# An antibody interface on a RelE/ParE family toxin

How does an antibody cover a surface where carboxylates lie beside hydrophobic side chains and a stretch of strand backbone? Burying nonpolar atoms is generally favorable, but charged and polar groups that lose their water need new partners. This site, on a type II toxin-antitoxin system RelE/ParE family toxin from Oxalobacteraceae, poses both tasks at once.

Target sequence: MARQIIWSDSATEDIEAIADRIAQDSQSNASRVVKKILAVADDLDRFPHLGAVVPEANDANLRQRIVFHYRLIYRIELDTINILAVIHARRRLRNR

Starting antibody Fv: VH: QVELVQSGAEVKKPGESLKISCKGSGFIFTLRHIGWVRQAPGKGLEWMGIIYPYDSNKRYSPSFQGQVTISADKSISTAYLQWSSLKASDTAMYYCARRKNRNGNFFIQYWGQGTLVTVSS VL: DIALTQPASVSGSPGQSITISCTGTSSDVELLDRISWYQQHPGKAPKLMIYEASKRASGVSNRFSGSKSGNTASLTISGLQAEDEADYYCSSFDDSSYAIVFGGGTKLTVL

Here is the predicted structure of the unmutated complex.
């Protein structure tokens, strides 16, 4: 059975903050960035292991996809894919 | 500037159908869980159920399972509560709510203004 | 199945402190860690006051505090004011039904 994709509140706050920052300059670009991130997330349940292992973590189930300049970070679980963070590509995932 | 704006008050007769709405703005609607709370006149708050608009996954409180339908249209950032056949006991204020989850602790940070539904025989 | 019991009413005079109790019927210790408190004035939507037993929601006066002991959570309002007159609900989350559970509510009267 396909895994349920669940956005954590933290990851949702991340993408909302990204959208707000971009929207200061362009609402249409904010919309395009959000749509692309969501489209990549929508596809995660088909091939969840194609995302790279997060290099700073010691966990094979903690994966990432690059979307524009952002890391979409997720964890593969038995029945779910949990979106944990959306951070700029130059940032490290903090211990949380 | 997070808002949940609900449809207006309704006066209905028993046996009629009804669909009330809750439109979210100021946040990414598809990614937030939206719940419904009932409050009968002079009574307390009752949790009805919840939807995740992202995939339309939904859960009902046991006492409301089969009594109402919760749905969402993420293209217009709107959640719905729907009855196929209203009863006089459905007379209540109905609130939509944006649920927050902190480490398995669920609570309601944002509430709609409420929709009064009056069902009179 | 969890249930939360509140007194039907409490009262106090301006300037006093009052406490509203919320008692669980379960031995689940995590129930009290998940307690939230809501204030509701007549005709208005509820407002979140306290979450995670003791954390104050944004914009809520420090006159409101939450605590827990044993199987009981408490909301304490110090320096009671007329505008504190409202209904107060505790709530928690029931893992087994995957549902928020509310207490029966407490009417606070300021005399």
């Amino acid at each position: 059975m396909a895994r349920q994709i669940i956005w954590s509140d933290s990851a949702t706050e991340d993408i909302e903050a990204i959208a707000d920052r971009i929207a200061q300059d362009s609402q249409s670009n904010a919309s395009r960035v959000v749509k692309k991130i969501l489209a990549v997330a929508d596809d995660l349940d088909r091939f969840p292991h194609l995302g790279a292992v997060v290099p700073e973590a010691n966990d094979a189930n903690l994966r990432q996809r690059i979307v524009f300049h952002y890391r979409l970070i997720y964890r593969i679980e038995l029945d779910t894919i949990n979106i944990l963070a959306v951070i700029h590509a130059r940032r490290r995932l903090r211990n949380r | 500037q997070v808002e949940l704006v609900q449809s207006g008050a309704e006066v209905k007769k028993p046996g009629e159908s009804l669909k009330i709405s809750c439109k979210g703005s100021g946040f990414i609607f598809t990614l937030r869980h939206i719940g419904w709370v009932r409050q009968a006149p002079g009574k307390g708050l009752e949790w009805m159920g919840i939807i995740y608009p992202y995939d339309s996954n939904k859960r009902y409180s046991p006492s409301f399972q089969g009594q109402v339908t919760i749905s969402a249209d993420k293209s217009i950032s709107t959640a719905y509560l729907q009855w196929s056949s209203l009863k006089a006991s459905d007379t209540a204020m109905y609130y939509c709510a944006r649920r927050k989850n902190r480490n398995g602790n669920f609570f309601i940070q944002y509430w709609g203004q409420g929709t009064l539904v009056t069902v009179s025989s | 199945d969890i249930a939360l019991t509140q007194p039907a009413s409490v009262s106090g005079s301006p300037g006093q402190s009052i406490t509203i109790s919320c008692t669980g019927t379960s031995s689940d210790v995590e129930l009290l860690d998940r307690i939230s408190w809501y204030q509701q004035h007549p005709g208005k939507a509820p407002k979140l006051m306290i979450y995670e037993a003791s954390k104050r929601a944004s914009g809520v006066s420090n006159r409101f505090s939450g605590s827990k002991s044993g199987n009981t959570a408490s909301l304490t309002i110090s320096g009671l004011q007329a505008e504190d007159e409202a209904d107060y609900y505790c709530s928690s989350f029931d893992d087994s039904s995957y549902a928020i559970v509310f207490g029966g509510g407490t009417k606070l009267t300021v005399l």

The structures and binding outcomes described here all come from computation, not measurement. Antibody residues are marked HC (heavy chain) or LC (light chain), and unmarked residues belong to the target. Numbering runs sequentially along each chain.

The target presents a strand from Gln4 to Trp7, a helix bearing Asp9, Thr12, Glu13, Ile15 and Glu16, and further helical surface at Leu38 and Asp42. Each candidate is built from and compared with the reference, the best design so far.

## CDR-H1 and the acidic helix

Candidate 1 combines HC I28M, HC R32Y and LC D95S. HC Ile28 rests on target Ile15 and Glu16, and its backbone hydrogen-bonds to Glu16. HC Arg32 lies against Thr12 and forms salt bridges with Asp9 and Glu16, while LC Asp95 has no consistent contact. All told, the variant is predicted to bind far more weakly. No reliable binding geometry emerges. Tyrosine cannot balance two carboxylates, which is a plausible cause, although the mutations are not tested separately.

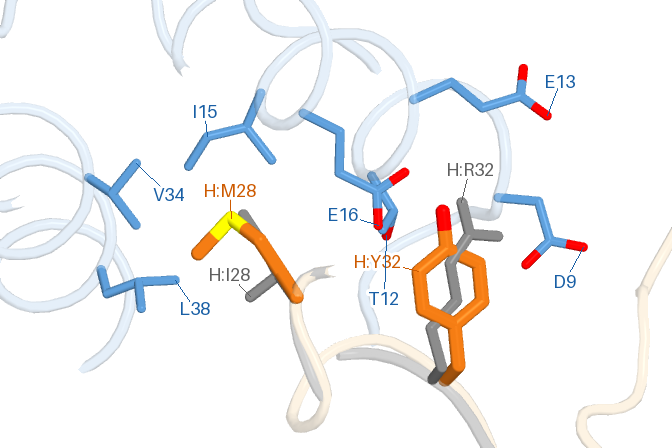
HC I28M and R32Y are overlaid on the reference pose near target Asp9, Thr12, Ile15 and Glu16, with old side chains gray, new ones orange and target residues blue. Throughout, dashed lines are the polar contacts of just the one model drawn; the text goes by what most predictions agree on, which may be fewer bonds.

Candidate 2 carries HC F27S and I28W. HC Phe27 only grazes target Glu16, beside the closer contact made by HC Ile28. The variant should, by prediction, bind much less tightly than the reference. Its placement is uncertain. An indole may be too bulky where isoleucine meets the helix, or losing the phenylalanine may unsettle the loop.

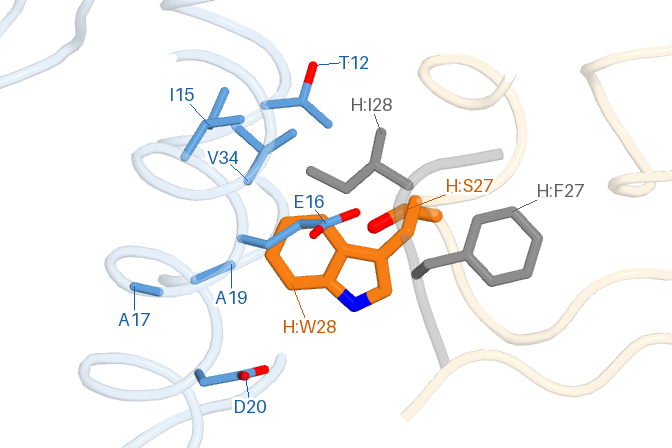
HC F27S and I28W are overlaid on the reference pose beside target Ile15 and Glu16.

## Polar contacts of CDR-H2 and CDR-H3

Candidate 3 pairs HC Y54K with HC K100S. HC Tyr54 lies against target Ile5 and Trp7 and hydrogen-bonds to Asp42, while HC Lys100 forms a salt bridge with Glu13. The computed verdict is a gain, and both mutations enter the reference. HC Lys54 still contacts Trp7 and makes a salt bridge with Asp42. HC Ser100 merely brushes Asp9, and HC Ile28 loses its Ile15 contact. Lysine may suit HC position 54 because its methylenes cover nonpolar surface while its charged tip reaches the acid, but the serine could also contribute.

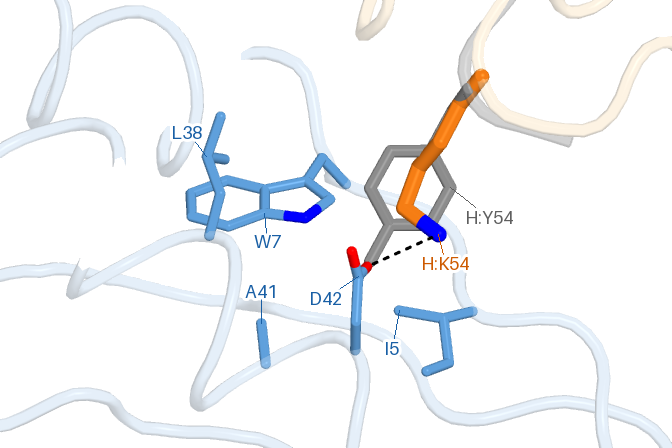
HC Y54K is shown with target Ile5, Trp7, Leu38 and Asp42.

Candidate 4 introduces HC H33W, HC N101D and LC L31Y. HC His33 lightly touches target Ile6, HC Asn101 hydrogen-bonds through its backbone to Asp9, and LC Leu31 makes no lasting contact. The predicted effect on affinity is beneficial, so all three are carried forward. HC Trp33 grazes Gln4 and Ile6, HC Asp55 gains packing against Gln4, and LC Tyr31 remains unengaged. HC Asp101 keeps the backbone bond, presses against Asp9 and adds a hydrogen bond to that residue's backbone, although two negative charges now lie close together. The added contacts may outweigh this repulsion.

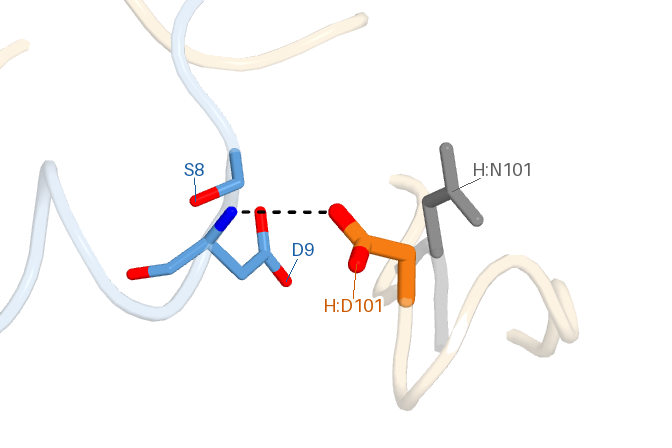
HC N101D is shown beside target Ser8 and Asp9.

## The patch around target Trp7

Candidate 5 makes HC L31M and R32L. HC Leu31 nestles among target Trp7, Thr12 and Leu38, and HC Arg32 bridges Asp9 and Glu16. Predicted binding worsens sharply. The complex cannot be modelled with confidence. As in candidate 1, a neutral side chain replaces the arginine, so lost charge pairing is a likely factor. The cost of methionine alone is unknown.

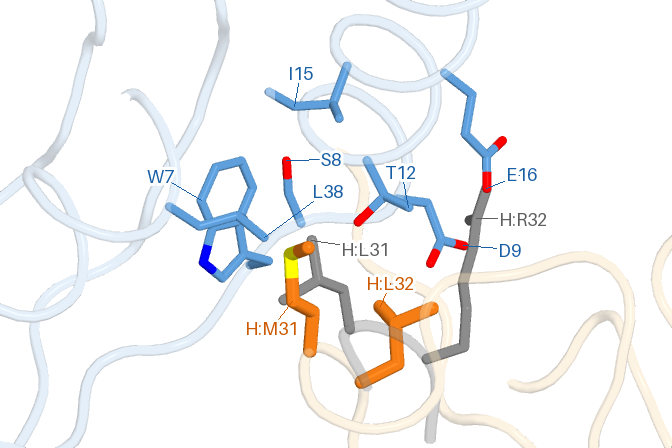
HC L31M and R32L are shown with target Trp7, Asp9, Thr12, Glu16 and Leu38.

Candidate 6 combines HC L31A and Y52F. HC Leu31 covers the Trp7 patch, while HC Tyr52 leans on target Ile6 and hydrogen-bonds to the backbone of Trp7. Overall, the variant is expected to bind far more weakly, and it finds no dependable pose. Alanine has little bulk to cover the patch, and phenylalanine lacks a hydroxyl to offer the strand. Either loss could account for the result.

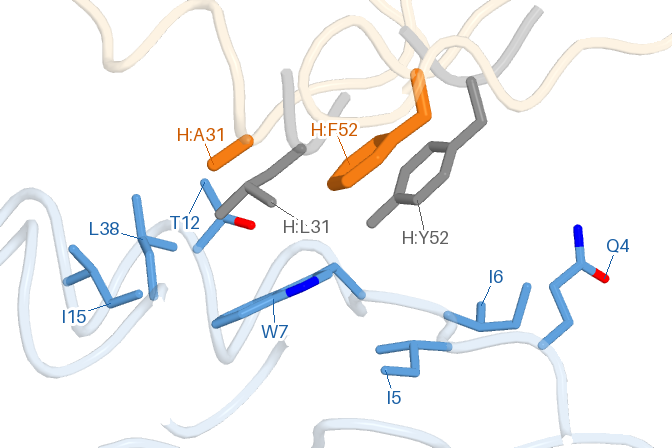
HC L31A and Y52F are shown with target Ile6, Trp7, Thr12 and Leu38.

## The target strand and the start of the helix

Candidate 7 carries HC W33H, N57Y and S100N. In the reference, HC Trp33 skims target Gln4 and Ile6, HC Asn57 rests against Gln4, and HC Ser100 brushes Asp9. This variant should bind much less tightly, according to the prediction. HC His33 has no regular contact, HC Tyr57 only grazes Gln4, and HC Asn100 remains marginal at Asp9. HC Asp55 and HC Asp101 lose their packing against Gln4 and Asp9, respectively, although HC Lys54 gains packing against Trp7. A looser fit around Gln4 may be part of the explanation.

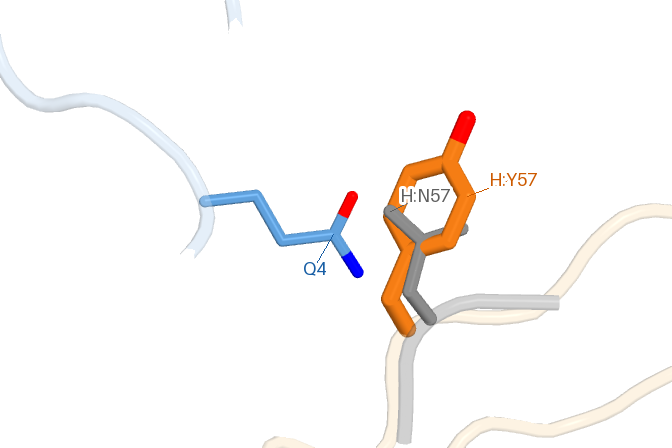
HC N57Y is shown next to target Gln4.

Candidate 8 applies HC W33I and S100R, replacing the light contacts of the tryptophan with the strand and the serine with Asp9. The computed verdict is a large loss. HC Arg100 forms a salt bridge with Glu13, and HC Lys54 again gains Trp7 packing. However, HC Ile33 disengages, HC Tyr52 leaves Ile6, and HC Asp55 and HC Asn57 stop packing against Gln4. One added ion pair apparently cannot pay for these losses along the strand.

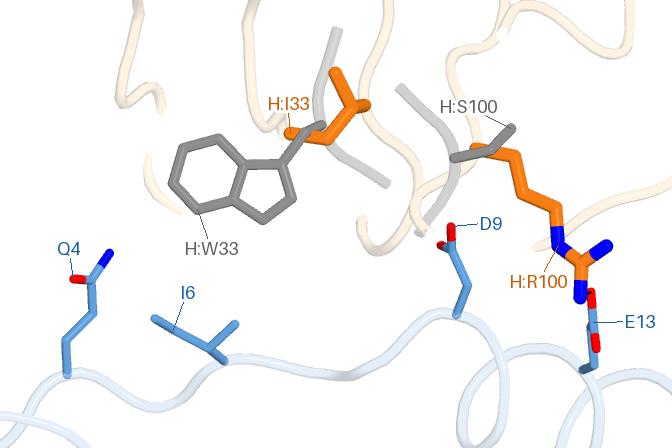
HC W33I and S100R are shown with target Gln4, Ile6, Asp9 and Glu13.

Candidate 9 pairs HC N57T with HC D101N. HC Asn57 lies against target Gln4, and HC Asp101 is hydrogen-bonded to Asp9 despite their like charges. The expected effect on affinity is beneficial, and this candidate becomes the reference. HC Thr57 hydrogen-bonds to Gln4, though HC Asp55 loses its packing there. HC Asn101 retains only the backbone bond to Asp9. The new bond, relief of repulsion, or both may help. The result also cautions against crediting the aspartate for the gain in candidate 4.

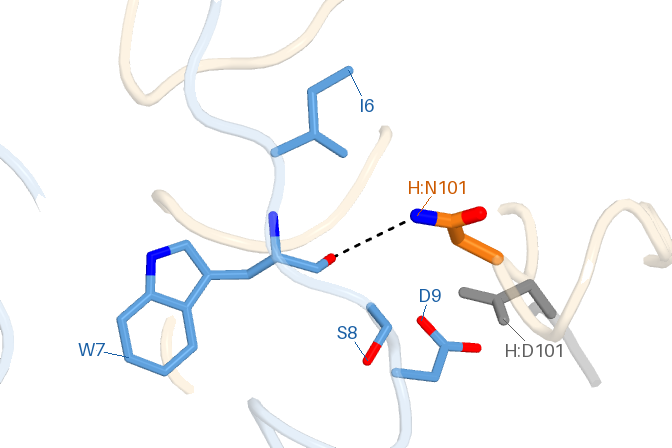
HC D101N is shown with target Ile6, Trp7, Ser8 and Asp9.

Candidate 10 introduces HC Y52H and LC A53V. HC Tyr52 engages target Ile6 and the Trp7 backbone, whereas LC Ala53 has no persistent contact. Modelled binding worsens greatly. Neither new residue holds a contact with the target. Also lost are the HC Arg32 bridge to Asp9, the HC Thr57 bond to Gln4, and the packing that HC Lys54 makes against Ile5 in this reference. Histidine is probably too short to stand in for tyrosine. Together with candidate 6, this suggests that the phenol helps position the antibody on the strand.

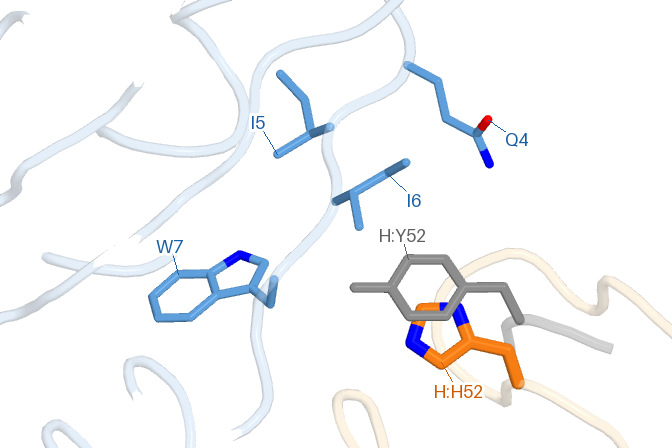
HC Y52H is shown beside target Gln4, Ile5, Ile6 and Trp7.

## Heavy-chain loops across helix and strand

Candidate 11 combines HC F27K, L31F and R102Y. HC Phe27 grazes target Glu16, HC Leu31 sits among Trp7, Thr12 and Leu38, and HC Arg102 forms salt bridges with Asp9 and Glu13. All told, the variant is predicted to bind far more weakly. Its orientation on the target is unresolved. A rigid ring may fit the leucine site poorly, and removing the arginine deprives two acids of a partner.

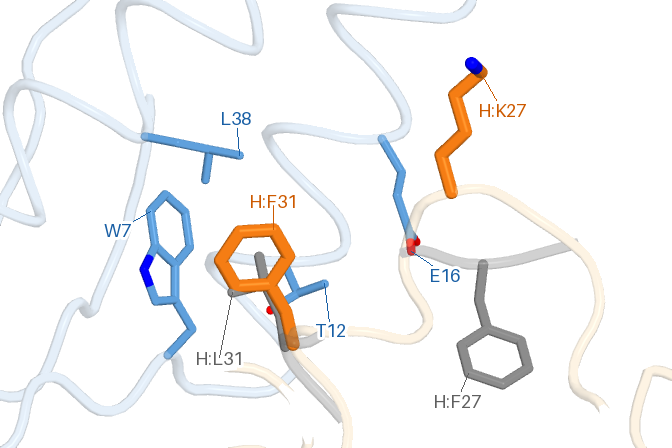
HC L31F and F27K are overlaid on the reference pose near target Trp7, Thr12, Glu16 and Leu38.

Candidate 12 makes HC I28Y and D55F. HC Ile28 meets target Glu16 through packing and a backbone hydrogen bond, while HC Asp55 hydrogen-bonds to Gln4. The prediction is that this variant should bind much less tightly than the reference. No trustworthy complex results. Tyrosine may crowd the helix, as methionine and tryptophan may have done, and the phenylalanine side chain cannot replace the bond to Gln4.

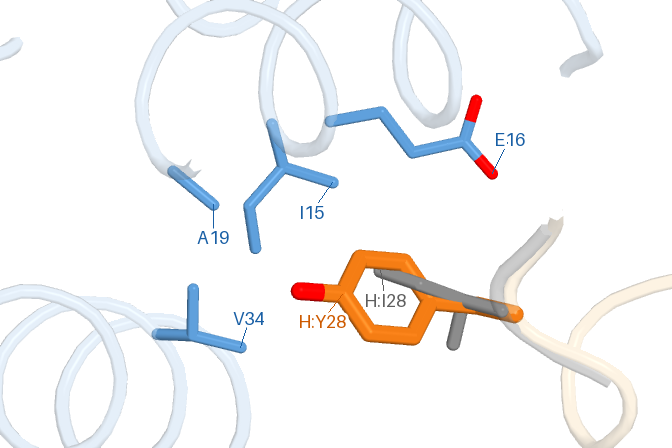
HC I28Y is overlaid on the reference pose beside target Ile15, Glu16, Ala19 and Val34.

Candidate 13 carries HC R32S and S100I. HC Arg32 spans target Asp9, Thr12 and Glu16, and HC Ser100 just reaches Asp9. The computed verdict is a large loss, with no well-defined pose. All three replacements of HC Arg32 accompany severe losses, which points to its charge and reach, although each comes with other mutations.

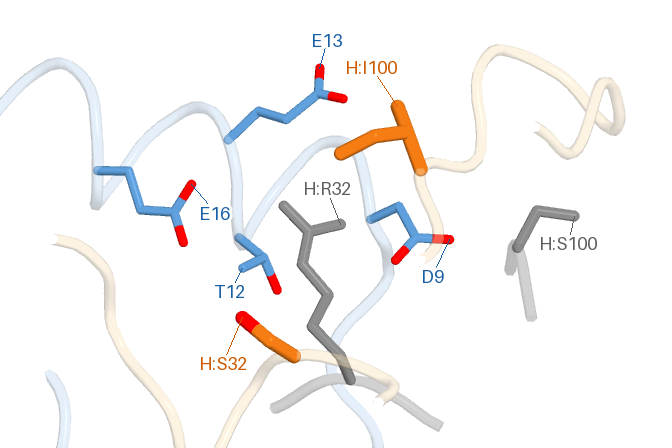
HC R32S and S100I are shown with target Asp9, Thr12, Glu13 and Glu16.

Candidate 14 introduces HC W33F, D55N and S100A. HC Trp33 skims target Gln4 and Ile6, HC Asp55 hydrogen-bonds to Gln4, and HC Ser100 brushes Asp9. The predicted effect on affinity is detrimental, though less severe than the other losses. HC Phe33 settles against Ile6, and HC Ala100 still brushes Asp9, but HC Asn55 only grazes Gln4 and Ile5. The missing hydrogen bond may cost more than the closer aromatic contact returns.

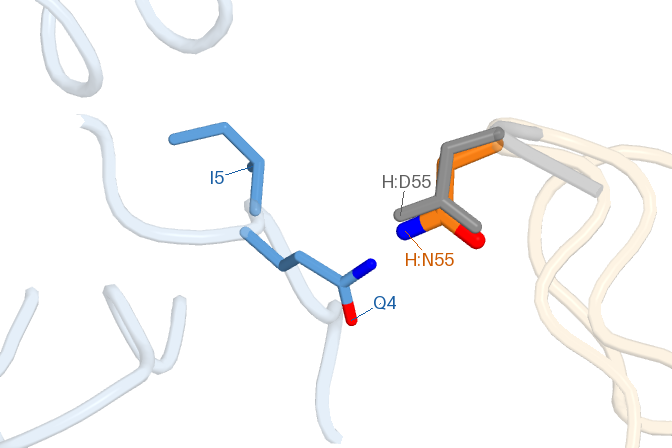
HC D55N is shown beside target Gln4 and Ile5.

Candidate 15 pairs HC L31K with HC W33L. HC Leu31 covers target Trp7, Thr12 and Leu38, while HC Trp33 lightly touches the strand. Predicted binding worsens steeply, and the new contacts cannot be assigned reliably. Placing a charge on a largely nonpolar patch is probably costly, and the loss of tryptophan may add to the penalty.

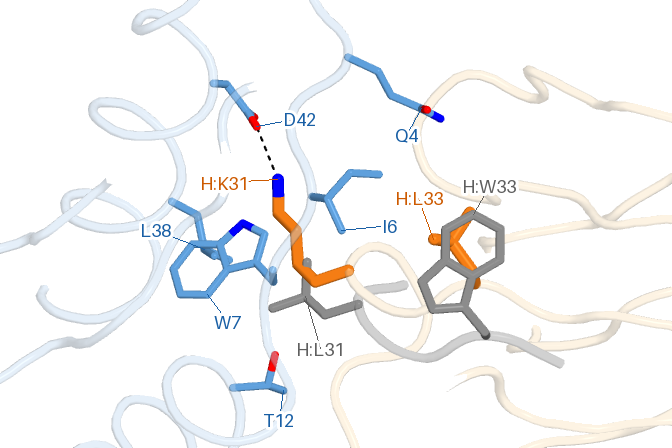
HC L31K and W33L are shown with target Gln4, Ile6, Trp7, Thr12 and Leu38.

## The interface as a whole

Candidate 9 is the best design of the series, with a confidently modelled interface and predicted binding far stronger than at the start. It carries HC H33W, Y54K, N57T and K100S, together with LC L31Y. HC position 101 has returned to asparagine.

Final antibody Fv: VH: QVELVQSGAEVKKPGESLKISCKGSGFIFTLRWIGWVRQAPGKGLEWMGIIYPKDSTKRYSPSFQGQVTISADKSISTAYLQWSSLKASDTAMYYCARRSNRNGNFFIQYWGQGTLVTVSS VL: DIALTQPASVSGSPGQSITISCTGTSSDVEYLDRISWYQQHPGKAPKLMIYEASKRASGVSNRFSGSKSGNTASLTISGLQAEDEADYYCSSFDDSSYAIVFGGGTKLTVL

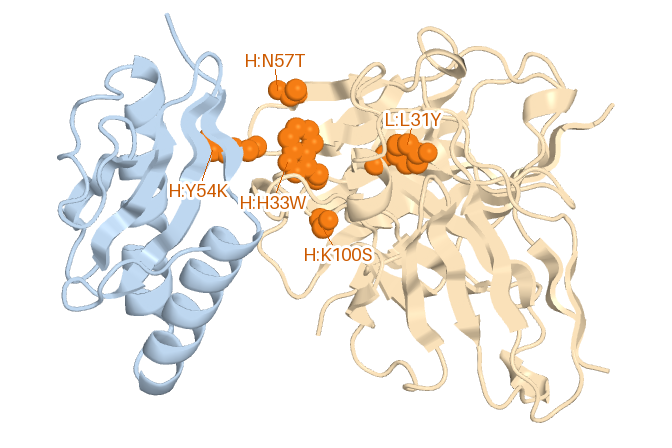
The final complex is shown with the target pale blue, the antibody pale orange and side chains that differ from the start as orange spheres.

The predictions favor a heavy chain that matches each region of this target with its own chemistry. On the acidic helix, they favor arginine at HC 32 and HC 102 to pair with Asp9, Glu13 and Glu16, with neutral HC Asn101 supplying a backbone bond. HC Lys54 provides a further positive charge for Asp42. For packing, they favor medium, branched side chains: HC Ile28 against Glu16 and HC Leu31 among Trp7, Thr12 and Leu38. Along the strand, they favor HC Tyr52 for its ring and hydroxyl, and short polar partners for Gln4 in HC Asp55 and HC Thr57. HC Trp33 and HC Ser100 also appear worth keeping, though their light contacts do not explain why.

The changes to avoid, on these predictions, are removing either arginine, lengthening or enlarging HC Ile28, altering the shape or charge of HC Leu31, and giving up hydrogen bonds to the strand. Every candidate changes several residues, so these preferences remain inferences, and no direct binding role is evident for the light-chain positions tried.